The target is bacterial ferrous iron transport protein A.

Target sequence: MKQNDAQKKTITLEDLQPGDEAIISGYSEEIADELRLLEMGLIIGSAVRMIRRAPLGDPLQIRIRGFDLSLRRNVARGILATPTPLK

Starting binder sequence: SDMSPADRRIFREVLPIFEAEYAAKAPEVKARARRQAAEDPSIHLIDPENQPKKAAVNRVYLDLQQKLPPEQREVLVKHFDELFAIMMNQ

A model of the two together, with the target as the first chain:
Amino acid sequence: MKQNDAQKKTITLEDLQPGDEAIISGYSEEIADELRLLEMGLIIGSAVRMIRRAPLGDPLQIRIRGFDLSLRRNVARGILATPTPLK
Amino acid sequence: SDMSPADRRIFREVLPIFEAEYAAKAPEVKARARRQAAEDPSIHLIDPENQPKKAAVNRVYLDLQQKLPPEQREVLVKHFDELFAIMMNQ
């Protein structure tokens, strides 16, 4: 069974479900303040874990290097990532 | 972490360079991070107390990626999780 091992496509952080993990791979051109994102830890190559969403789906809570961030959907939509296999 | 002996030798060179750059840049980056937290609620740390220090570590990482020779840059990038943990425990 290899059903999900070949799913190495680009998604956004908004696409993650609770418990999913991904590696940040880029930013869309719609991101206005890239330096702020980088300083918050949303750096290409960083592993993220989706923790939860607020009841209306916005904001999202994600975890990077042991710290949790709250992101509005429009920010999450602009951060590109590659899913990682679950263990 | 399973850093190879070769990577470990280079990491020992990179760490003090990182610490020196951090010492030079952290006051300004921390001040800016505190101001930005007040300006834009679209992204924030759930526990904001560590954000100024995190911002400074992340900024130095980005700046050094642009400055370091290729061999040191490769080790910095590959082992940033360990370096980040070291810096945050200081």
């Amino acid at each position: 069974m290899k059903q999900n091992d070949a799913q190495k496509k680009t998604i956004t952080l908004e696409d993650l479900q609770p418990g999913d993990e991904a590696i940040i791979s880029g930013y869309s051109e719609e991101i206005a303040d890239e330096l702020r994102l980088l300083e918050m830890g949303l750096i290409i190559g960083s592993a993220v874990r989706m923790i939860r969403r607020a009841p209306l789906g916005d904001p999202l809570q994600i975890r990077i290097r042991g710290f949790d961030l709250s992101l509005r959907r429009n920010v999450a939509r602009g951060i590109l990532a590659t899913p990682t296999p679950l263990k | 972490s399973d850093m190879s002996p070769a990577d470990r030798r280079i990491f020992r060179e990179v760490l003090p360079i990182f610490e020196a750059e951090y010492a030079a840049k952290a006051p300004e980056v921390k001040a800016r991070a505190r101001r930005q937290a007040a300006e834009d609620p679209s992204i924030h740390l759930i526990d904001p107390e560590n954000q100024p220090k995190k911002a400074a570590v992340n900024r130095v990482y980005l700046d050094l990626q642009q400055k370091l020779p290729p061999e040191q840059r490769e080790v910095l990038v590959k082992h940033f999780d360990e370096l980040f943990a070291i810096m945050m425990n200081q």

Every structure and binding outcome here comes from computation, and none was measured.

## Trial 1

Ala37 to Val in the binder's first helix came together with Phe80 to His in its third, and the prediction, in short, was far worse. Ala37 had only grazed target Arg36, and valine made no lasting contact. His80 lay against target Arg65 as the phenylalanine had, and added a hydrogen bond to it. The contacts do not explain the drop, and neither swap can be blamed alone.

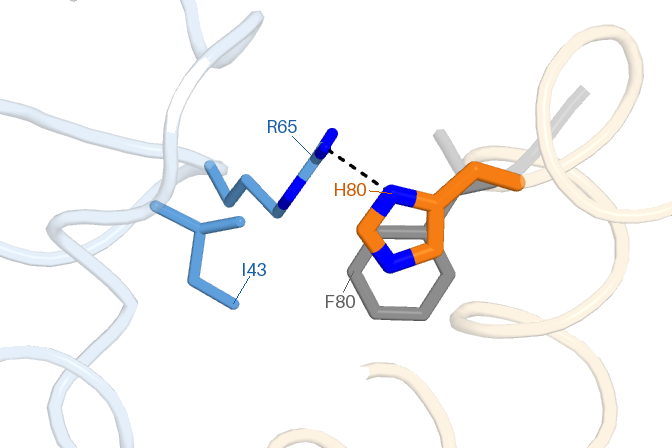
Phe80 to His, with the old side chain in gray, the new in orange, and target Ile43 and Arg65 in blue. Here and below, any dashes link polar atoms that lie close in one sampled model; the discussion ignores those that don't recur across predictions.

## Trial 2

The binder bearing His44 to Gln, in its strand, was predicted to bind less well than the running best, still the starting design. Glutamine kept the backbone hydrogen bond to target Ser70 but lost the ring's packing against it, and binder Leu45 left target Phe67. Binder Ile43 gained contacts, but these apparently did not compensate.

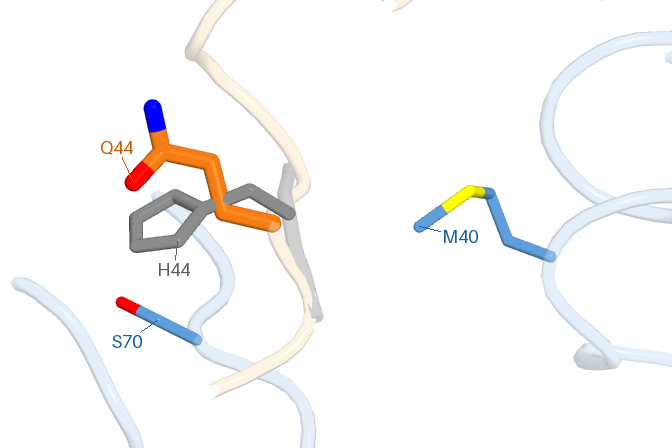
His44 to Gln, with target Met40 and Ser70.

## Trial 3

Asn58 to His, in the second helix, was predicted to be roughly neutral for binding. Histidine preserved the hydrogen bond to the target's Glu39 backbone, reached Gly41 and Phe67, and hydrogen-bonded to Arg65. Meanwhile, binder Asn50 and Met88 lost touch with target Phe67, so gains and losses may have cancelled. Asn58 stayed.

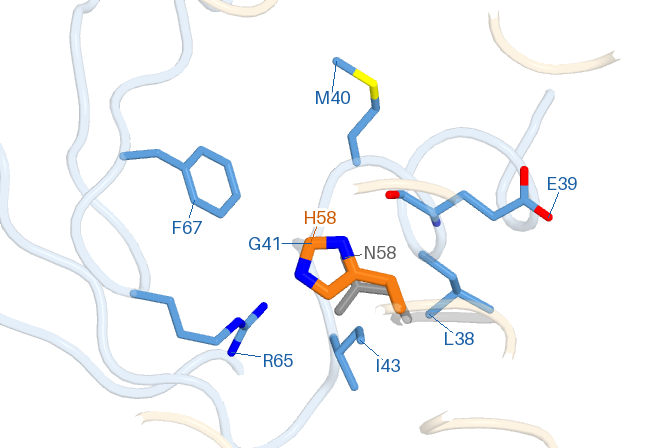
Asn58 to His, with target Glu39, Gly41, Ile43, Arg65 and Phe67.

## Trial 4

Given Leu45 to Ala in the strand, the variant was expected to surpass the running best, and it took over that place. Leucine had rested against target Phe67 and Leu69, whereas alanine only brushed Met40, Asp68 and Leu69. Lost packing does not explain a gain, though a smaller side chain may have let the strand settle more comfortably.

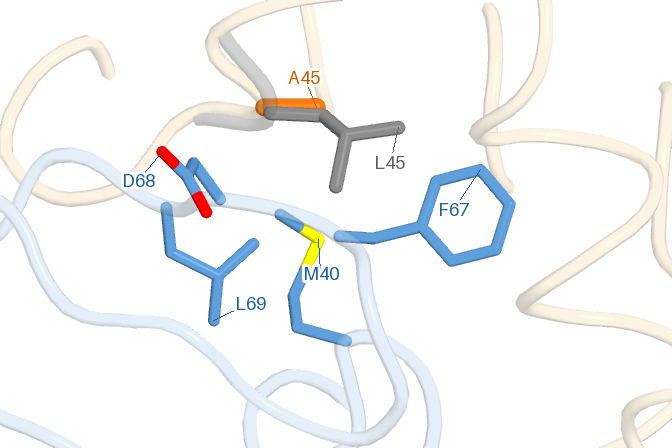
Leu45 to Ala, with target Met40, Phe67, Asp68 and Leu69.

## Trial 5

The Ala55 to His variant showed poorer predicted binding. Alanine, in the second helix, had sat against target Glu39; histidine added a hydrogen bond to it and reached Met40. However, binder Asp40 lost its packing against target Arg36. Accommodating the ring may have cost more than the new bond returned.

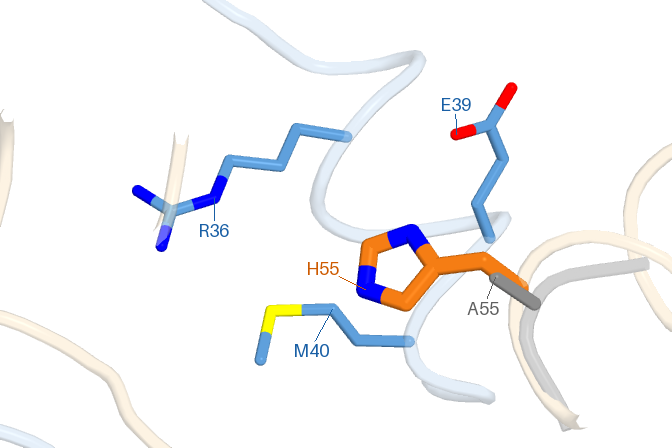
Ala55 to His, with target Arg36, Glu39 and Met40.

## Trial 6

In a word, the prediction for Ile46 to Val was better, and the swap was carried forward. In this loop just past the strand, valine kept the backbone hydrogen bond to target Asp68 and the packing against Gln61, Asp68 and Leu69, giving up only Ser70. I suspect the shorter branched side chain fitted more easily.

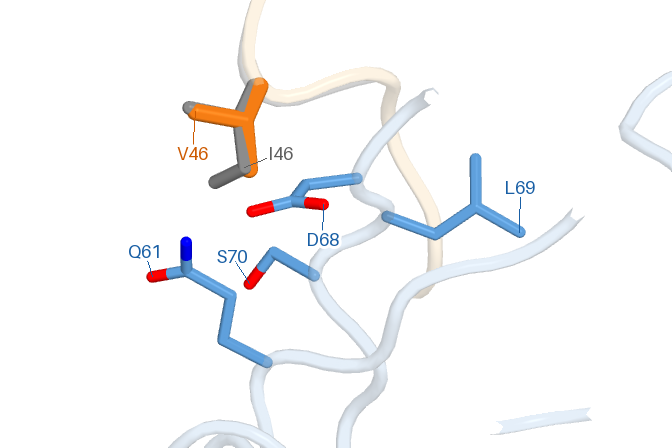
Ile46 to Val, with target Gln61, Asp68, Leu69 and Ser70.

## Trial 7

With Ala55 to Val, the binder was predicted to hold the target far less well than the running best. Valine touched target Glu39 just as alanine had, while binder Asn50 lost target Phe67. Extra bulk may have nudged the second helix in this background, but the contacts hardly account for so large a fall.

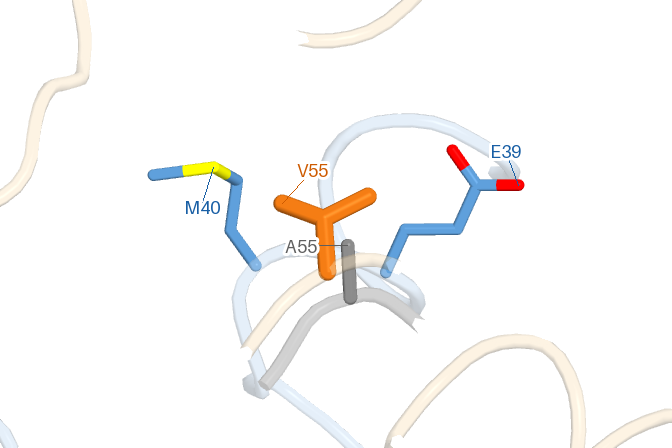
Ala55 to Val, with target Glu39 and Met40.

## Trial 8

Applied to the third helix, Phe84 to Val was predicted to be detrimental. The ring had lain against target Arg65 and Phe67, and valine made no persistent contact with either; binder Asn50 also lost target Phe67. A broad aromatic face probably suits this spot, where it can meet both an arginine and another ring.

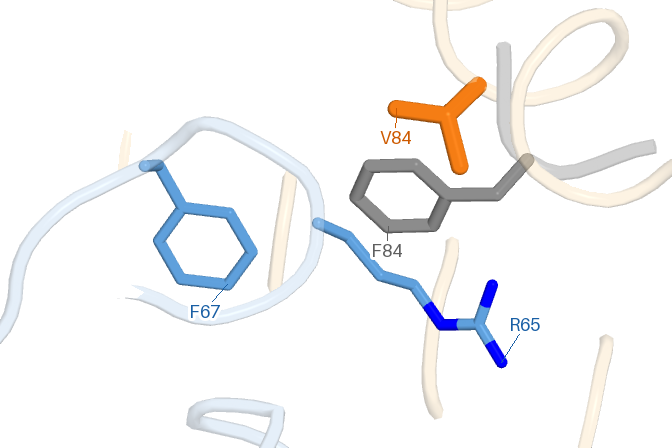
Phe84 to Val, with target Arg65 and Phe67.

## Trial 9

Asn58 to Met was expected to fall far short of the running best. Methionine touched target Glu39, Gly41 and Ile43, but could not replace asparagine's hydrogen bond to the Glu39 backbone. Binder Ala55 also lost target Glu39, and binder Asn50 and Met88 lost target Phe67. The damage may have reflected this wider loosening more than the missing bond itself.

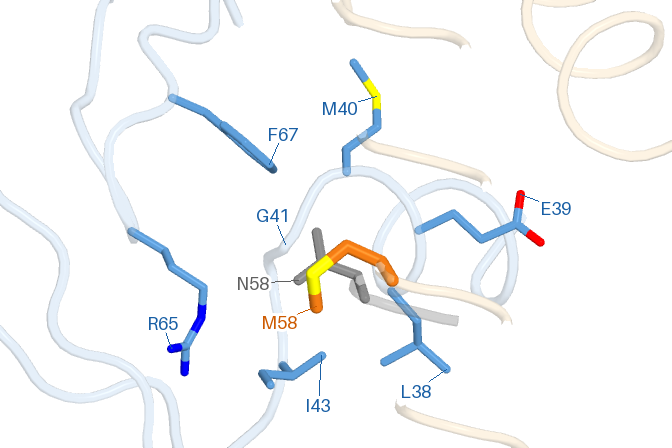
Asn58 to Met, with target Glu39, Gly41, Ile43 and Phe67.

## Trial 10

The variant combining Lys54 to Ile and Ala55 to Val, both in the second helix, showed better predicted binding and became the running best. Ile54 met target Phe67 as lysine had, and Val55 stayed against target Glu39. Binder Ile43 gained packing with target Arg36 and Leu42, while binder Asn58 and Leu62 lost target Ile43.

Val55 alone had fared far worse in this same background, so adding Ile54 reversed the result, perhaps because an uncharged, hydrophobic side chain suits Phe67. Ile54 was never tried alone, so whether valine contributed remained open.

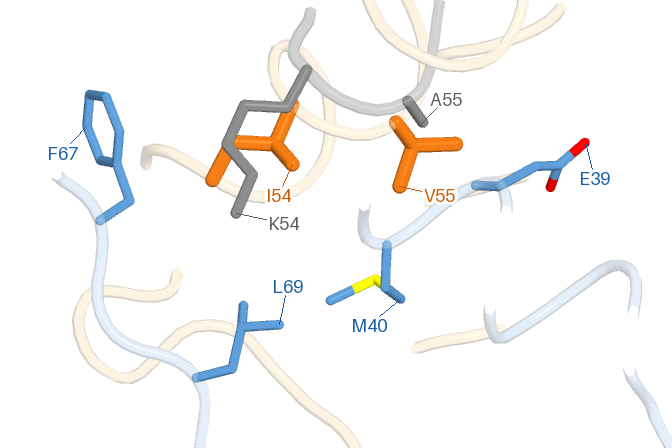
Lys54 to Ile and Ala55 to Val, with target Glu39, Met40, Phe67 and Leu69.

## Trial 11

On the new running best, I would sum up the prediction for Asn58 to Met as neutral. Methionine again traded the hydrogen bond to the target's Glu39 backbone for contact with Gly41 and Ile43. This time binder residue 55 held on to target Glu39 and binder Ile54 gained target Met40, which may have offset losses at target Phe67 and Leu42. The swap's cost evidently depended on its neighbors, and Asn58 stayed.

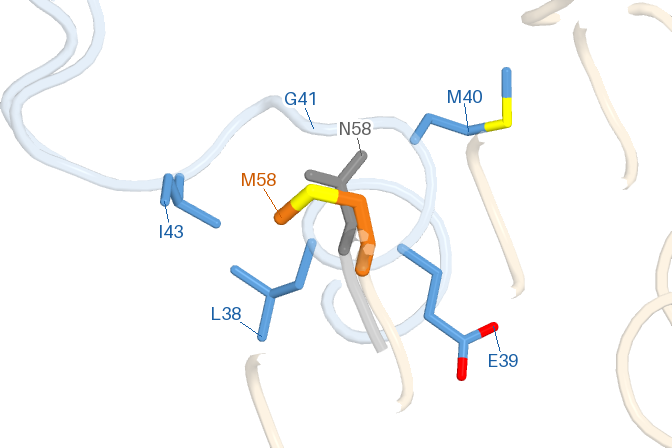
Asn58 to Met, with target Glu39, Met40, Gly41 and Ile43.

## Trial 12

The binder carrying Ile43 to Asp in its strand was predicted to bind more weakly than the running best. Isoleucine had nestled among target Arg36, Met40, Leu42 and Leu71, with a backbone hydrogen bond to Arg36. Aspartate exchanged all that for a salt bridge to Arg36, and neighboring binder Ser42 let go of target Arg72. A charge seems a poor substitute in this largely hydrophobic patch.

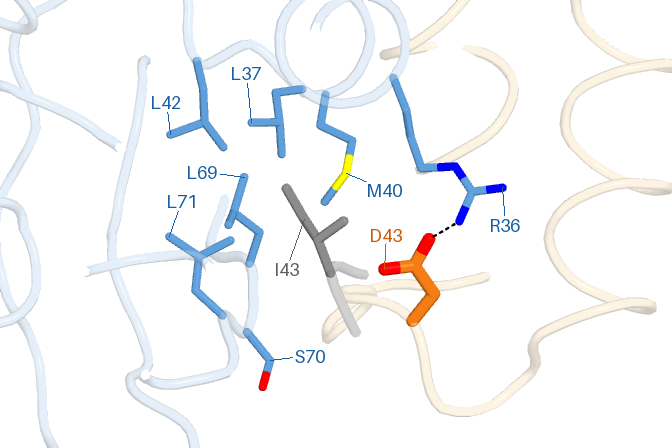
Binder Ile43 to Asp, with target Arg36, Met40, Leu42 and Leu71.

## Trial 13

Phe84 to Leu was predicted to harm binding. Unlike valine, leucine still reached target Arg65 and Phe67, although binder Asn50 lost target Phe67 and binder Ile43 lost target Leu42. With both aliphatic replacements falling behind, I infer that the flat ring mattered beyond simple reach.

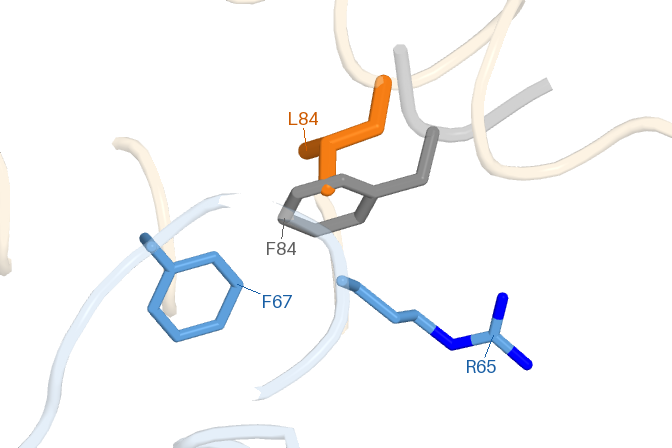
Phe84 to Leu, with target Arg65 and Phe67.

## Trial 14

Given Ile43 to Thr together with Val55 to Glu, the binder was expected to trail the running best. Threonine kept target Met40 and Leu71 and gained Leu37, but lost Arg36 and Leu42. Glu55 formed a salt bridge with target Arg36 while sitting close to the like-charged Glu39, and binder Asp40 lost its own bonds to that arginine. Poorer hydrophobic packing, repulsion or competition for Arg36 could each be responsible; the swaps were not separated.

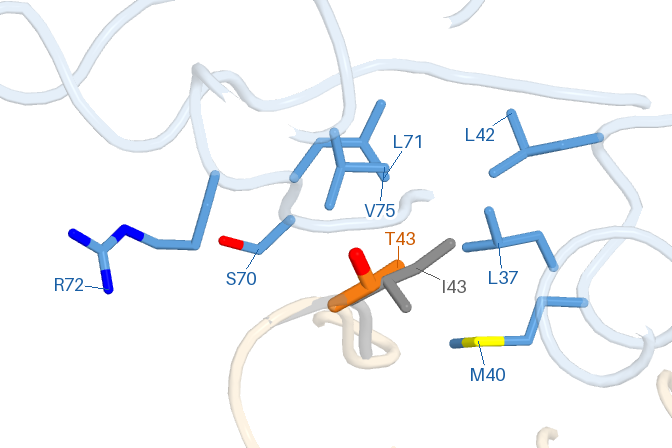
Binder Ile43 to Thr, with target Leu37, Met40, Leu42 and Leu71.

## Trial 15

The Gln51 to Phe variant showed weaker predicted binding. The ring, in the second helix, lay against target Met40 as glutamine had, without finding new partners. Binder Asp40 traded its backbone hydrogen bond to target Arg36 for packing, and binder Ile43 lost target Leu42, suggesting that the added bulk disturbed its surroundings.

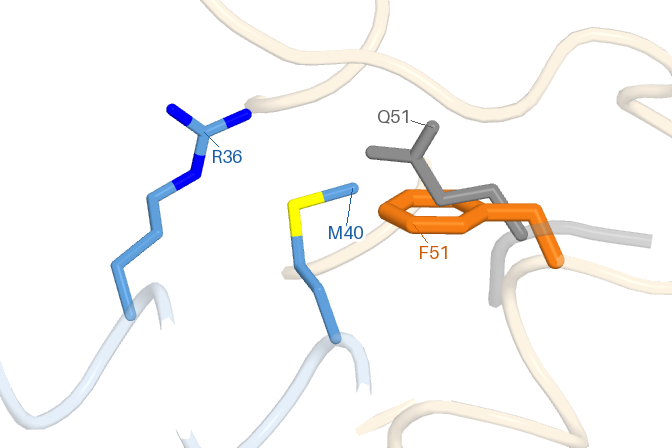
Gln51 to Phe, with target Arg36 and Met40.

## Trial 16

For Ala37 to Glu, the one-word prediction was neutral, and the swap was not kept. Alanine had only skimmed target Arg36, and glutamate formed no lasting contact despite its complementary charge. This first-helix position probably lay too far out to make use of the arginine.

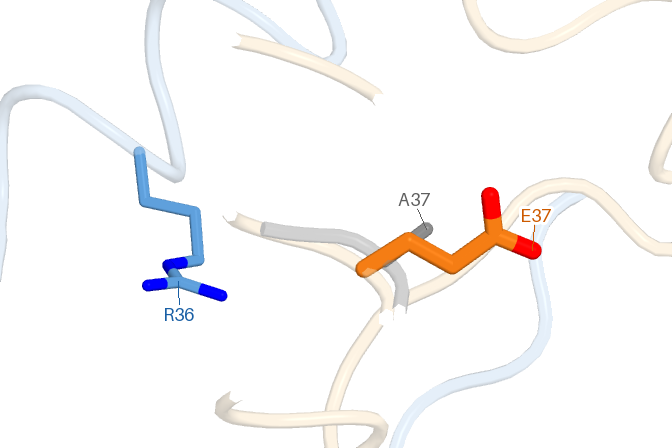
Ala37 to Glu, with target Arg36.

## Trial 17

The binder bearing Asn58 to Asp was predicted to bind far worse than the running best. Aspartate lost the hydrogen bond to the target's Glu39 backbone, bonding instead to the Gly41 backbone and forming a salt bridge with Arg65. Binder Phe80 and Asp81 both lost their hold on that arginine. The new charge seems to have drawn Arg65 away from the third helix.

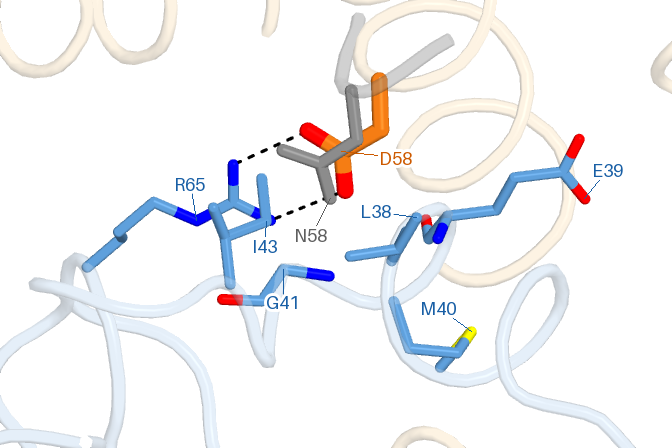
Asn58 to Asp, with target Glu39, Gly41 and Arg65.

## The final design

The overall best came from trial 10 and carried Leu45 to Ala, Ile46 to Val, Lys54 to Ile and Ala55 to Val. It was predicted to bind far better than the start, with a confidently modelled interface.

Final sequence: SDMSPADRRIFREVLPIFEAEYAAKAPEVKARARRQAAEDPSIHAVDPENQPKIVAVNRVYLDLQQKLPPEQREVLVKHFDELFAIMMNQ

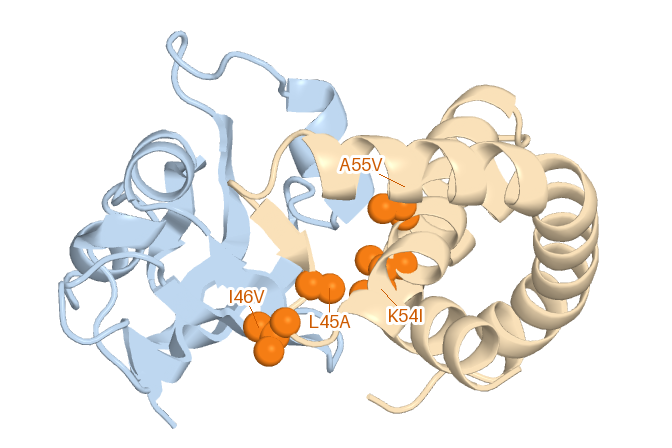
The final complex, with the target in pale blue, the binder in pale orange and the changed side chains as orange spheres.

## What the target wants

The predictions favored a binder whose Ser42, His44 and Val46 pair through the backbone with target Arg72, Ser70 and Asp68. Along that stretch, they preferred hydrophobic isoleucine at 43, histidine over glutamine at 44, and smaller side chains at 45 and 46.

In the helices, they favored Ile54 against target Phe67 and aromatic Phe84 against target Arg65 and Phe67. Valine at 55 did well only alongside Ile54. Position 58 was best left uncharged, and nothing beat asparagine there. Salt bridges from binder Arg32 and Arg59 to target Glu39, binder Asp40 to target Arg36, and binder Asp81 to target Arg65 framed the final interface, though those binder residues were never varied.

The models argued against aspartate at binder positions 43 and 58, phenylalanine at 51, histidine at 55 and aliphatic replacements at 84. Above all, they gave no reward for a new hydrogen bond or salt bridge that came at the expense of established contacts.